# Reviewing a minibinder against DNA-binding protein HU

This site on DNA-binding protein HU, from 16SrXII, poses a problem of mixed chemistry. Aromatic and aliphatic side chains on its helices and strands sit beside polar residues and backbone groups, so a binder must cover an oily surface without stranding the hydrogen-bonding groups around it. The candidate is a 63-residue minibinder, two helices joined by a loop. All structures and effects on binding described here come from a prediction model, and none from a laboratory measurement.

Target sequence: MNKKDLIKALAITNKASITETEEFFNNFEQVLVDAIVANQEVVLSPKVGRFILKKREAREGHNPQTGEKIQIPAKTAVVFKPSKTIKDKVAAVEVK

Starting binder: SPEMRRLYRRLVATHEFMRDSSISVRAQLKAAGKLPPEMERKMNAVIATAERFIGNIKGLLAQ

Predicted structure:
Amino acid sequence: MNKKDLIKALAITNKASITETEEFFNNFEQVLVDAIVANQEVVLSPKVGRFILKKREAREGHNPQTGEKIQIPAKTAVVFKPSKTIKDKVAAVEVK
Amino acid sequence: SPEMRRLYRRLVATHEFMRDSSISVRAQLKAAGKLPPEMERKMNAVIATAERFIGNIKGLLAQ
Repeated sequence: MNKKDLIKALAITNKASITETEEFFNNFEQVLVDAIVANQEVVLSPKVGRFILKKREAREGHNPQTGEKIQIPAKTAVVFKPSKTIKDKVAAVEVK
Repeated sequence: SPEMRRLYRRLVATHEFMRDSSISVRAQLKAAGKLPPEMERKMNAVIATAERFIGNIKGLLAQ
């Protein structure tokens, strides 16, 4: 179930709360994003996993049109580390 | 109906997750000294709203 489907289901269940339901999910997302940006590590849930900020080192690349070498600058990235619970549960799942 | 009751249980579980993860993240930020008052107010609002939604849906399940 994605976010849109969840909001629709709540709106059907609690007719007076569509706007409140949207604000609730948006605030949760905003708080989570802000926490991840402000911290090197945020544990979302022990059962789900955590977000970690990592530095990607500067490296050399190539201009795809000319083949010339170019410098690709260092950047901060975010990585999600799934919990052991998720890893164990998905081990038997078949993916097409 | 059985289908509606199943939907209600899934909605409760989703809101419990959002509440519990928000409580956990709030504690982590507070321990790190990185919980500004504005962020804390938003997190508290998320937790309070989730608790209200959970109570409402559980009331429907009890009928």

Mutations always refer to the binder, and each mutant is built from, and compared with, the best design so far.

## The target's strands

The first mutant combines T14V, Q28N and A32G in helix 1. The binder's Thr14 has no steady contact, its Ala32 grazes the target's Asn39, and its Gln28 packs against the target's Val43 and hydrogen bonds to that residue's backbone. The combination is expected to hurt, and no reliable pose emerges. Asparagine may be too short to reach the strand, and glycine may loosen the helix, but the effects cannot be separated.

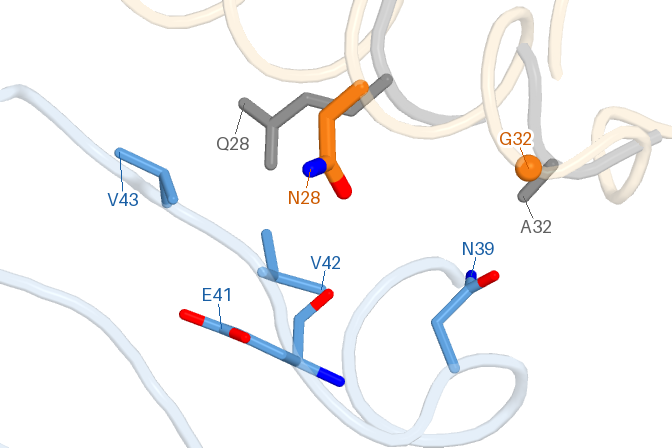
Q28N and A32G near the target's Asn39, Glu41, Val42 and Val43, with old side chains in gray, new ones in orange and target residues in blue. Here and below, any dashes link polar atoms that lie close in one sampled model; the text follows the consensus of the predictions, so the two can differ.

F17M replaces a ring that rests on the target's Leu44, Ser45 and Val48. Predicted affinity is lower, and the model cannot place the binder with confidence. Methionine is also hydrophobic, so this patch probably needs the breadth or rigidity of the ring. Phe17 stays.

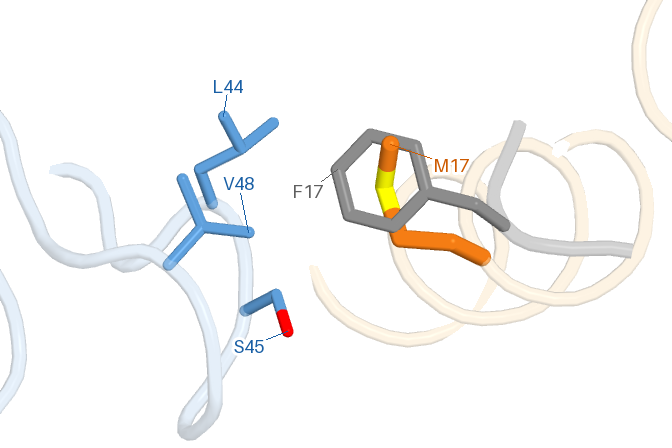
F17M beside the target's Leu44, Ser45 and Val48.

## Helix 2 along the target's helices

M43F and I57T alter a methionine that packs on the target's Val31 and an isoleucine with no steady partner. The pair is predicted to boost binding greatly, and both mutations are carried forward. Phe43 keeps the Val31 contact, the binder's Val46 joins it there, and Thr57 meets the target's Thr13, although the binder's Ser21 leaves the target's Leu44. A ring may cover Val31 more firmly, and threonine may suit the polar rim, but neither mutation can take the credit alone.

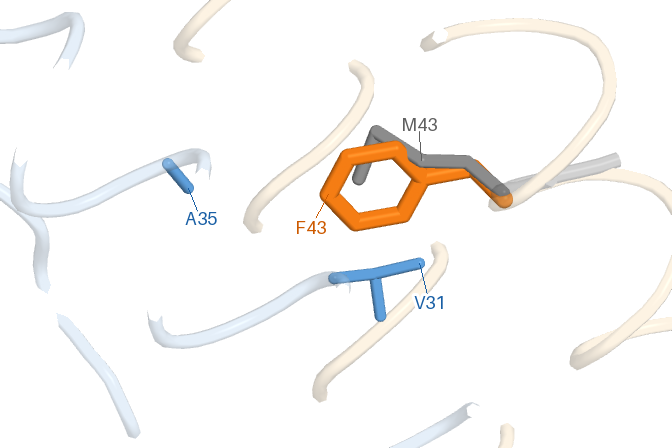
M43F beside the target's Val31 and Ala35.

M39F puts a ring in place of a methionine lying against the target's Asp34. Predicted affinity is much lower, with no dependable pose. In this version of the binder, the stiffer side chain may have trouble settling against the target's helix.

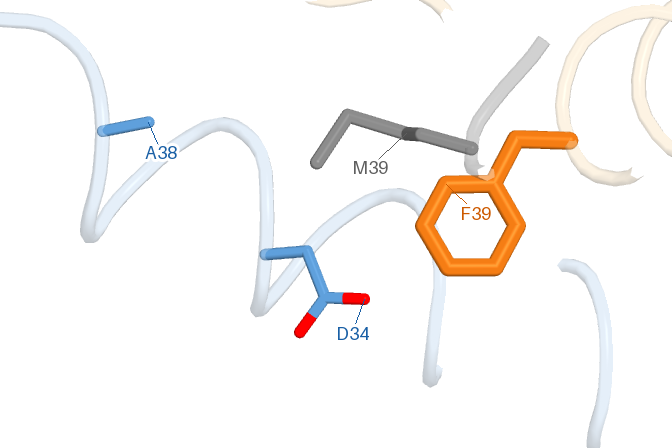
M39F near the target's Asp34 and Ala38.

Next come V46Q and L60Y. Val46 sits against the target's Asn27, Phe28 and Val31, and Leu60 against its Ile12 and Thr13. These mutations are expected to hurt badly, and the binder's placement becomes uncertain. An amide on a mostly hydrophobic patch is a plausible cause, though the bulk of tyrosine could contribute.

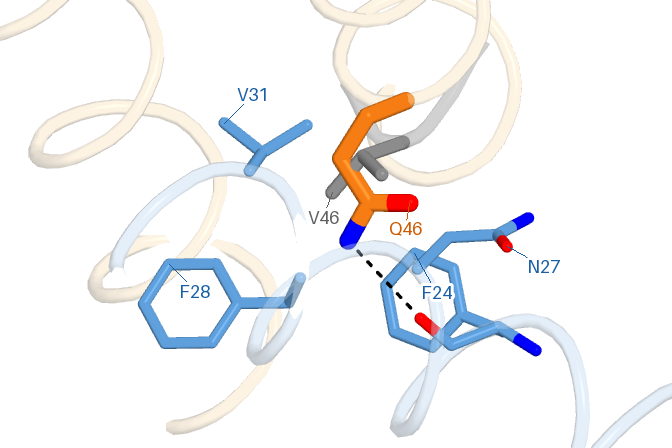
V46Q among the target's Phe24, Asn27, Phe28 and Val31.

F43I with N56T changes the ring on the target's Val31 and an asparagine that bonds to the backbone of the target's Thr13 while touching its Lys15. This is predicted to diminish binding sharply. Ile43 still reaches Val31, but Thr56 has no steady partner. The binder's Val25, Val46 and Thr57 lose their contacts with the target's Val42, Val31 and Thr13, respectively. Its Ser21 gains a bond to the target's Leu44 backbone, apparently too little to offset such widespread loosening.

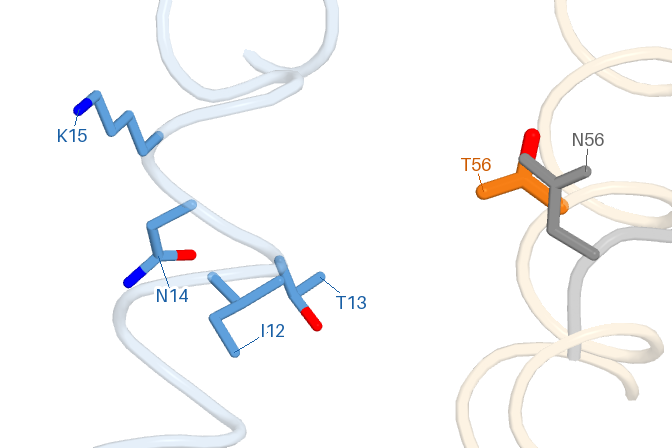
N56T beside the target's Ile12, Thr13, Asn14 and Lys15.

## Helix 1 and the binder's loop

Y8S and V25A shrink side chains that pack on the target's Ala9 and Val42, respectively. Predicted affinity is far lower. Ser8 only brushes the target's Thr13, Ala25 hardly reaches its Ala35 and Val42, and the binder's Met39 loses the target's Asp34. The smaller residues probably leave gaps at both ends of helix 1.

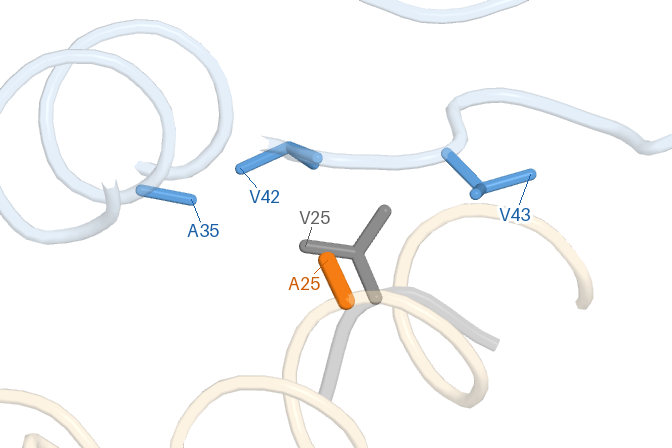
V25A near the target's Ala35, Val42 and Val43.

Another mutant joins Q28N, K34L and F43H. The binder's Gln28 and Lys34 hydrogen bond to the backbone of the target's Val43 and Ala38, and Phe43 covers the target's Val31. The trio is expected to hurt severely and yields no convincing pose. Leucine's side chain cannot form a hydrogen bond, asparagine has less reach than glutamine, and histidine makes the ring more polar. Any of these could be responsible.

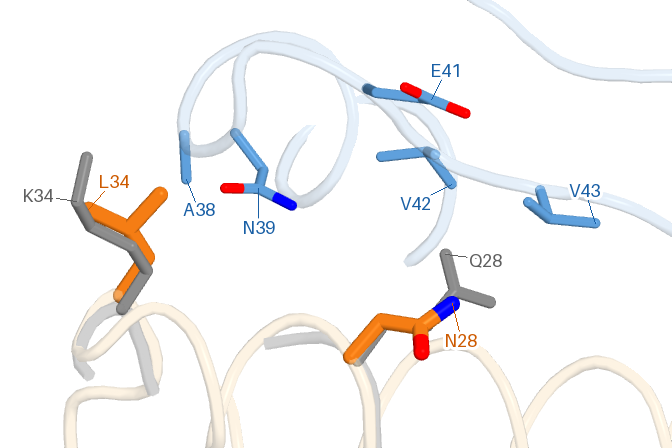
Q28N and K34L, with the mutant laid onto the earlier design's pose, near the target's Ala38, Asn39, Glu41, Val42 and Val43.

L7F enlarges a leucine that touches the target's Leu6. Predicted affinity is essentially unchanged, and the mutation is not kept. Phe7 merely skims the target's Thr13, while the binder's Ser21 regains the target's Leu44. The ring seems to find little to cover in this pose.

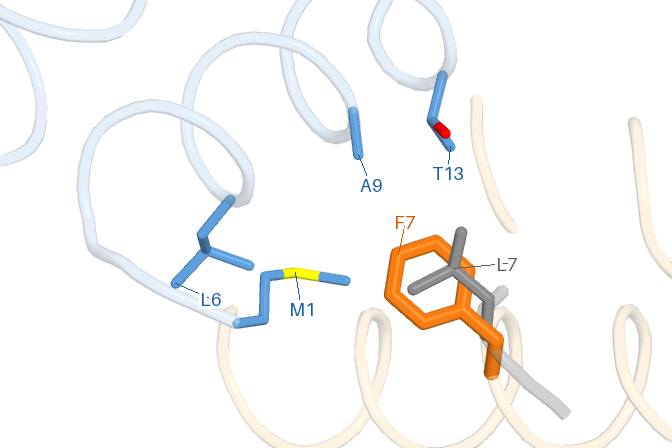
L7F near the target's Met1, Leu6, Ala9 and Thr13.

One helical turn along, L11R replaces a leucine packed on the target's Leu10 and Thr13. It is predicted to boost binding and joins the best design so far. Arg11 retains both contacts, adds the target's Ala9, and hydrogen bonds to Thr13 and the Ala9 backbone. The binder's Thr57 trades packing on Thr13 for a bond to its backbone, and Ser21 touches the target's Leu44. The likely advantage is a side chain that can both pack and donate hydrogen bonds.

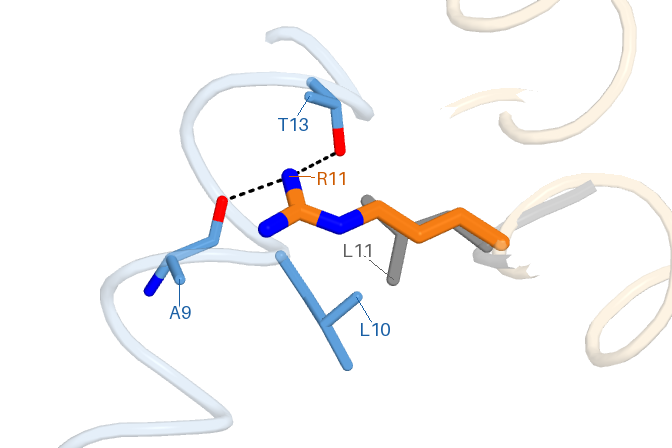
L11R beside the target's Ala9, Leu10 and Thr13.

## The margins of the hydrophobic patch

S22P, L29V and L60M arrive together. Ser22 lightly touches the target's Phe28, Leu29 lies on its Ala35 and Asn39, and Leu60 on its Thr13. Predicted affinity is much lower, and no trustworthy pose remains. Proline within helix 1 is the chief suspect because it interrupts backbone hydrogen bonding, though valine's shorter reach could also matter.

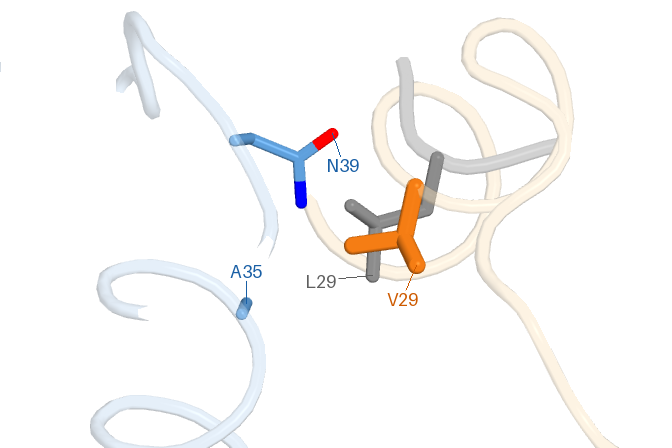
L29V beside the target's Ala35 and Asn39.

M39F is now tested with Arg11 present, and the outgoing methionine still rests on the target's Asp34. Again it is expected to hurt considerably, leaving the pose unresolved. Arg11 evidently does not help the binder accommodate this ring.

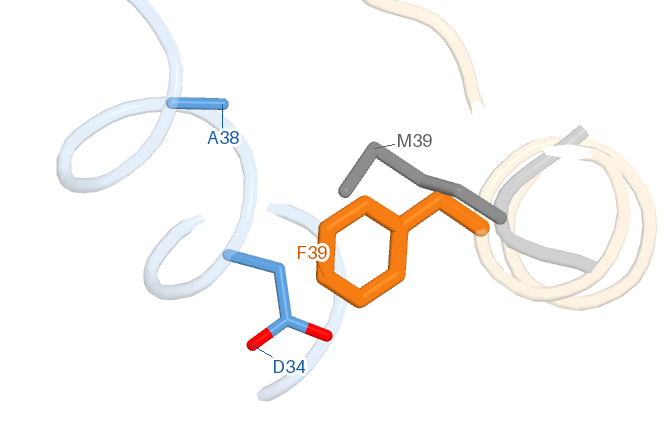
M39F, with the mutant laid onto the earlier design's pose, near the target's Asp34 and Ala38.

L7F also returns alongside Arg11, in a design where Leu7 has no steady contact. Here it is predicted to diminish binding. Phe7 packs on the target's Thr13 and Lys15, and the binder's Met4 and Arg10 pick up Lys15 and Thr13, respectively. However, Tyr8 loses Thr13, and Arg11 abandons the target's Ala9 for the backbone of its Asn14. This end of helix 1 appears to slide into a less favorable position despite the new contacts.

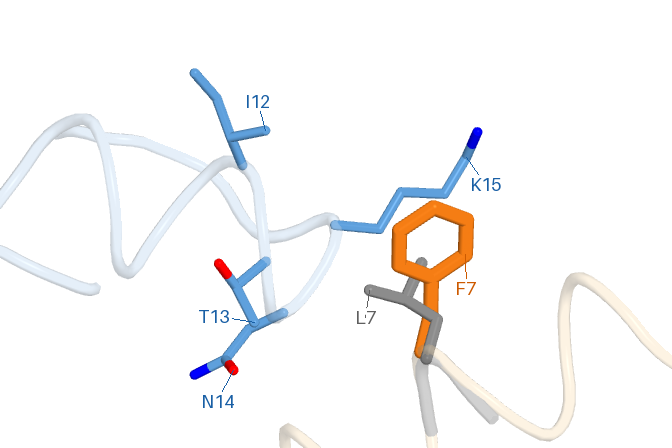
L7F, with the old binder laid onto the new pose, near the target's Ile12, Thr13, Asn14 and Lys15.

## Around the target's Phe24

H15Q, T49I and R52H change three residues in this region. The binder's His15 and Thr49 both pack on Phe24, His15 also bonds to the target's Asn14, and Arg52 forms a salt bridge with the target's Glu20. Predicted affinity is far lower, without a settled pose. Histidine is shorter than arginine and usually neutral, so a lost salt bridge is one possible cause among the three changes.

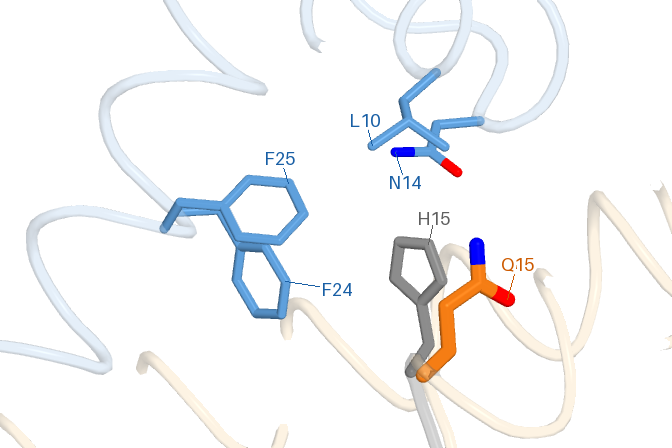
H15Q, with the mutant laid onto the earlier design's pose, near the target's Leu10, Asn14, Phe24 and Phe25.

K34E and F53Y alter a lysine now only glancing off the target's Ala38 and Asn39, and a ring nestled against its Asn14, Ala16 and Phe24. Together they are predicted to diminish binding strongly, and the model finds no secure placement. The added hydroxyl may lack room, or the glutamate may be repelled by acidic target residues such as Asp34.

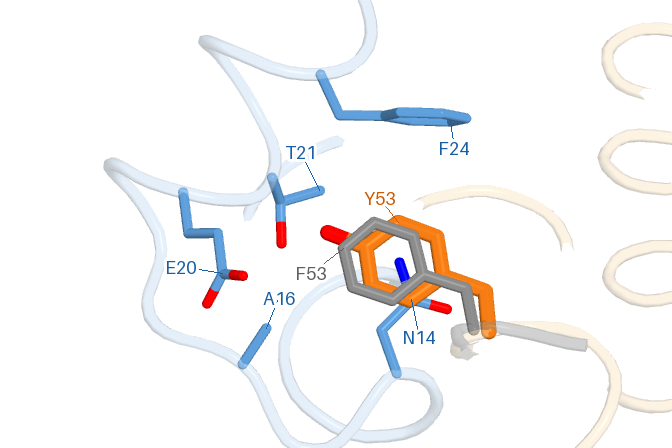
F53Y, with the mutant laid onto the earlier design's pose, among the target's Asn14, Ala16, Glu20, Thr21 and Phe24.

F17H, M18Q and F53D make three hydrophobic residues polar. Phe17 covers the target's Leu44, Ser45 and Val48; Met18 its Phe24, Phe25 and Phe28; and Phe53 its Asn14, Ala16 and Phe24. The set is expected to hurt greatly, with no credible pose. Burying polar groups on these surfaces is probably costly, and Asp53 would bring a negative charge near the target's Glu20.

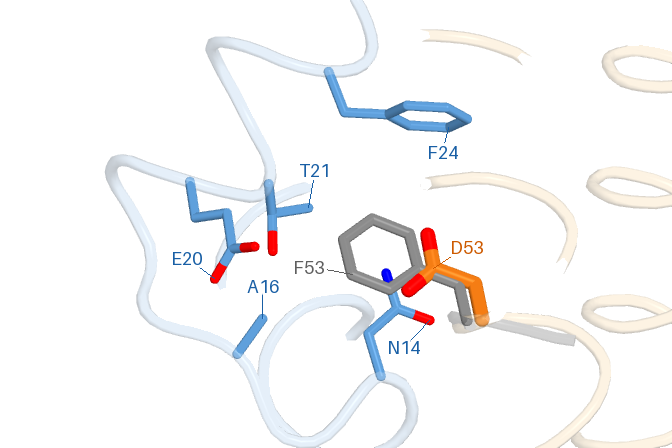
F53D, with the mutant laid onto the earlier design's pose, among the target's Asn14, Ala16, Glu20, Thr21 and Phe24.

## The two ends of the interface

L7F, R11N and M39F are combined in one mutant. Leu7 has no steady contact, Arg11 packs on the target's Ala9, Leu10 and Thr13 while bonding to Ala9 and Thr13, and Met39 touches the target's Asp34. Predicted affinity is higher, and all three mutations are kept.

Phe7 now covers the target's Ala9, Ile12 and Thr13, Asn11 preserves both hydrogen bonds, and Phe39 spreads over the target's Val31, Asp34 and Ala35. The binder's Thr14 gains the target's Leu10, and Thr57 adds packing and another bond to Thr13, while His15 leaves the target's Phe24. Neither phenylalanine is favorable alone, so the gain seems to depend on context. The compact asparagine may make room for Phe7, but it is never tested separately, and the contacts do not explain why distant Phe39 now fits.

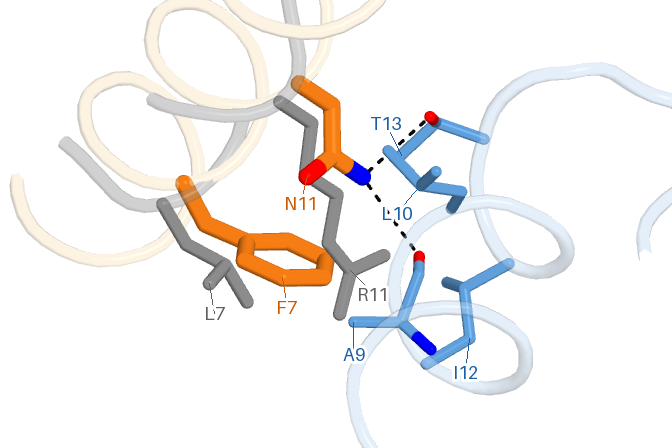
R11N and L7F beside the target's Ala9, Leu10, Ile12 and Thr13.

## The whole interface

The best design overall carries L7F, L11N, M39F, M43F and I57T. Its interface is modelled with confidence, and its predicted affinity is far higher than that of the starting binder.

Final binder: SPEMRRFYRRNVATHEFMRDSSISVRAQLKAAGKLPPEFERKFNAVIATAERFIGNTKGLLAQ

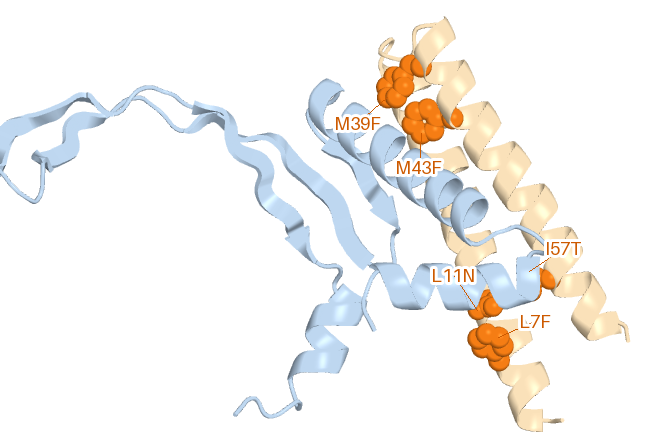
The final complex, with the target in pale blue, the binder in pale orange and side chains that differ from the start as orange spheres.

The predictions favor a broad hydrophobic center. The binder's Met18, Val46, Thr49, Ala50 and Phe53 cover the target's aromatic patch of Phe24, Phe25 and Phe28, while Phe43 and, in the final context, Phe39 cover its Val31. On the target's strands, they favor a ring at binder position 17, where methionine is a poor substitute, with Val25 packing nearby.

At the rim, the favored designs supply polar partners. The clearest case is binder position 11, where arginine or asparagine bonds to the target's Ala9 backbone and Thr13. The binder's Gln28, Lys34, Asn56 and Thr57 also bond to target backbone, and its Arg52 pairs with the target's Glu20.

The predictions disfavor polar replacements in the center, smaller side chains at binder positions 8, 25, 28 and 29, and proline within helix 1, although these warnings all come from combined mutations. They favor phenylalanine at positions 7 and 39 only as a pair accompanied by Asn11, so those three residues are best carried together.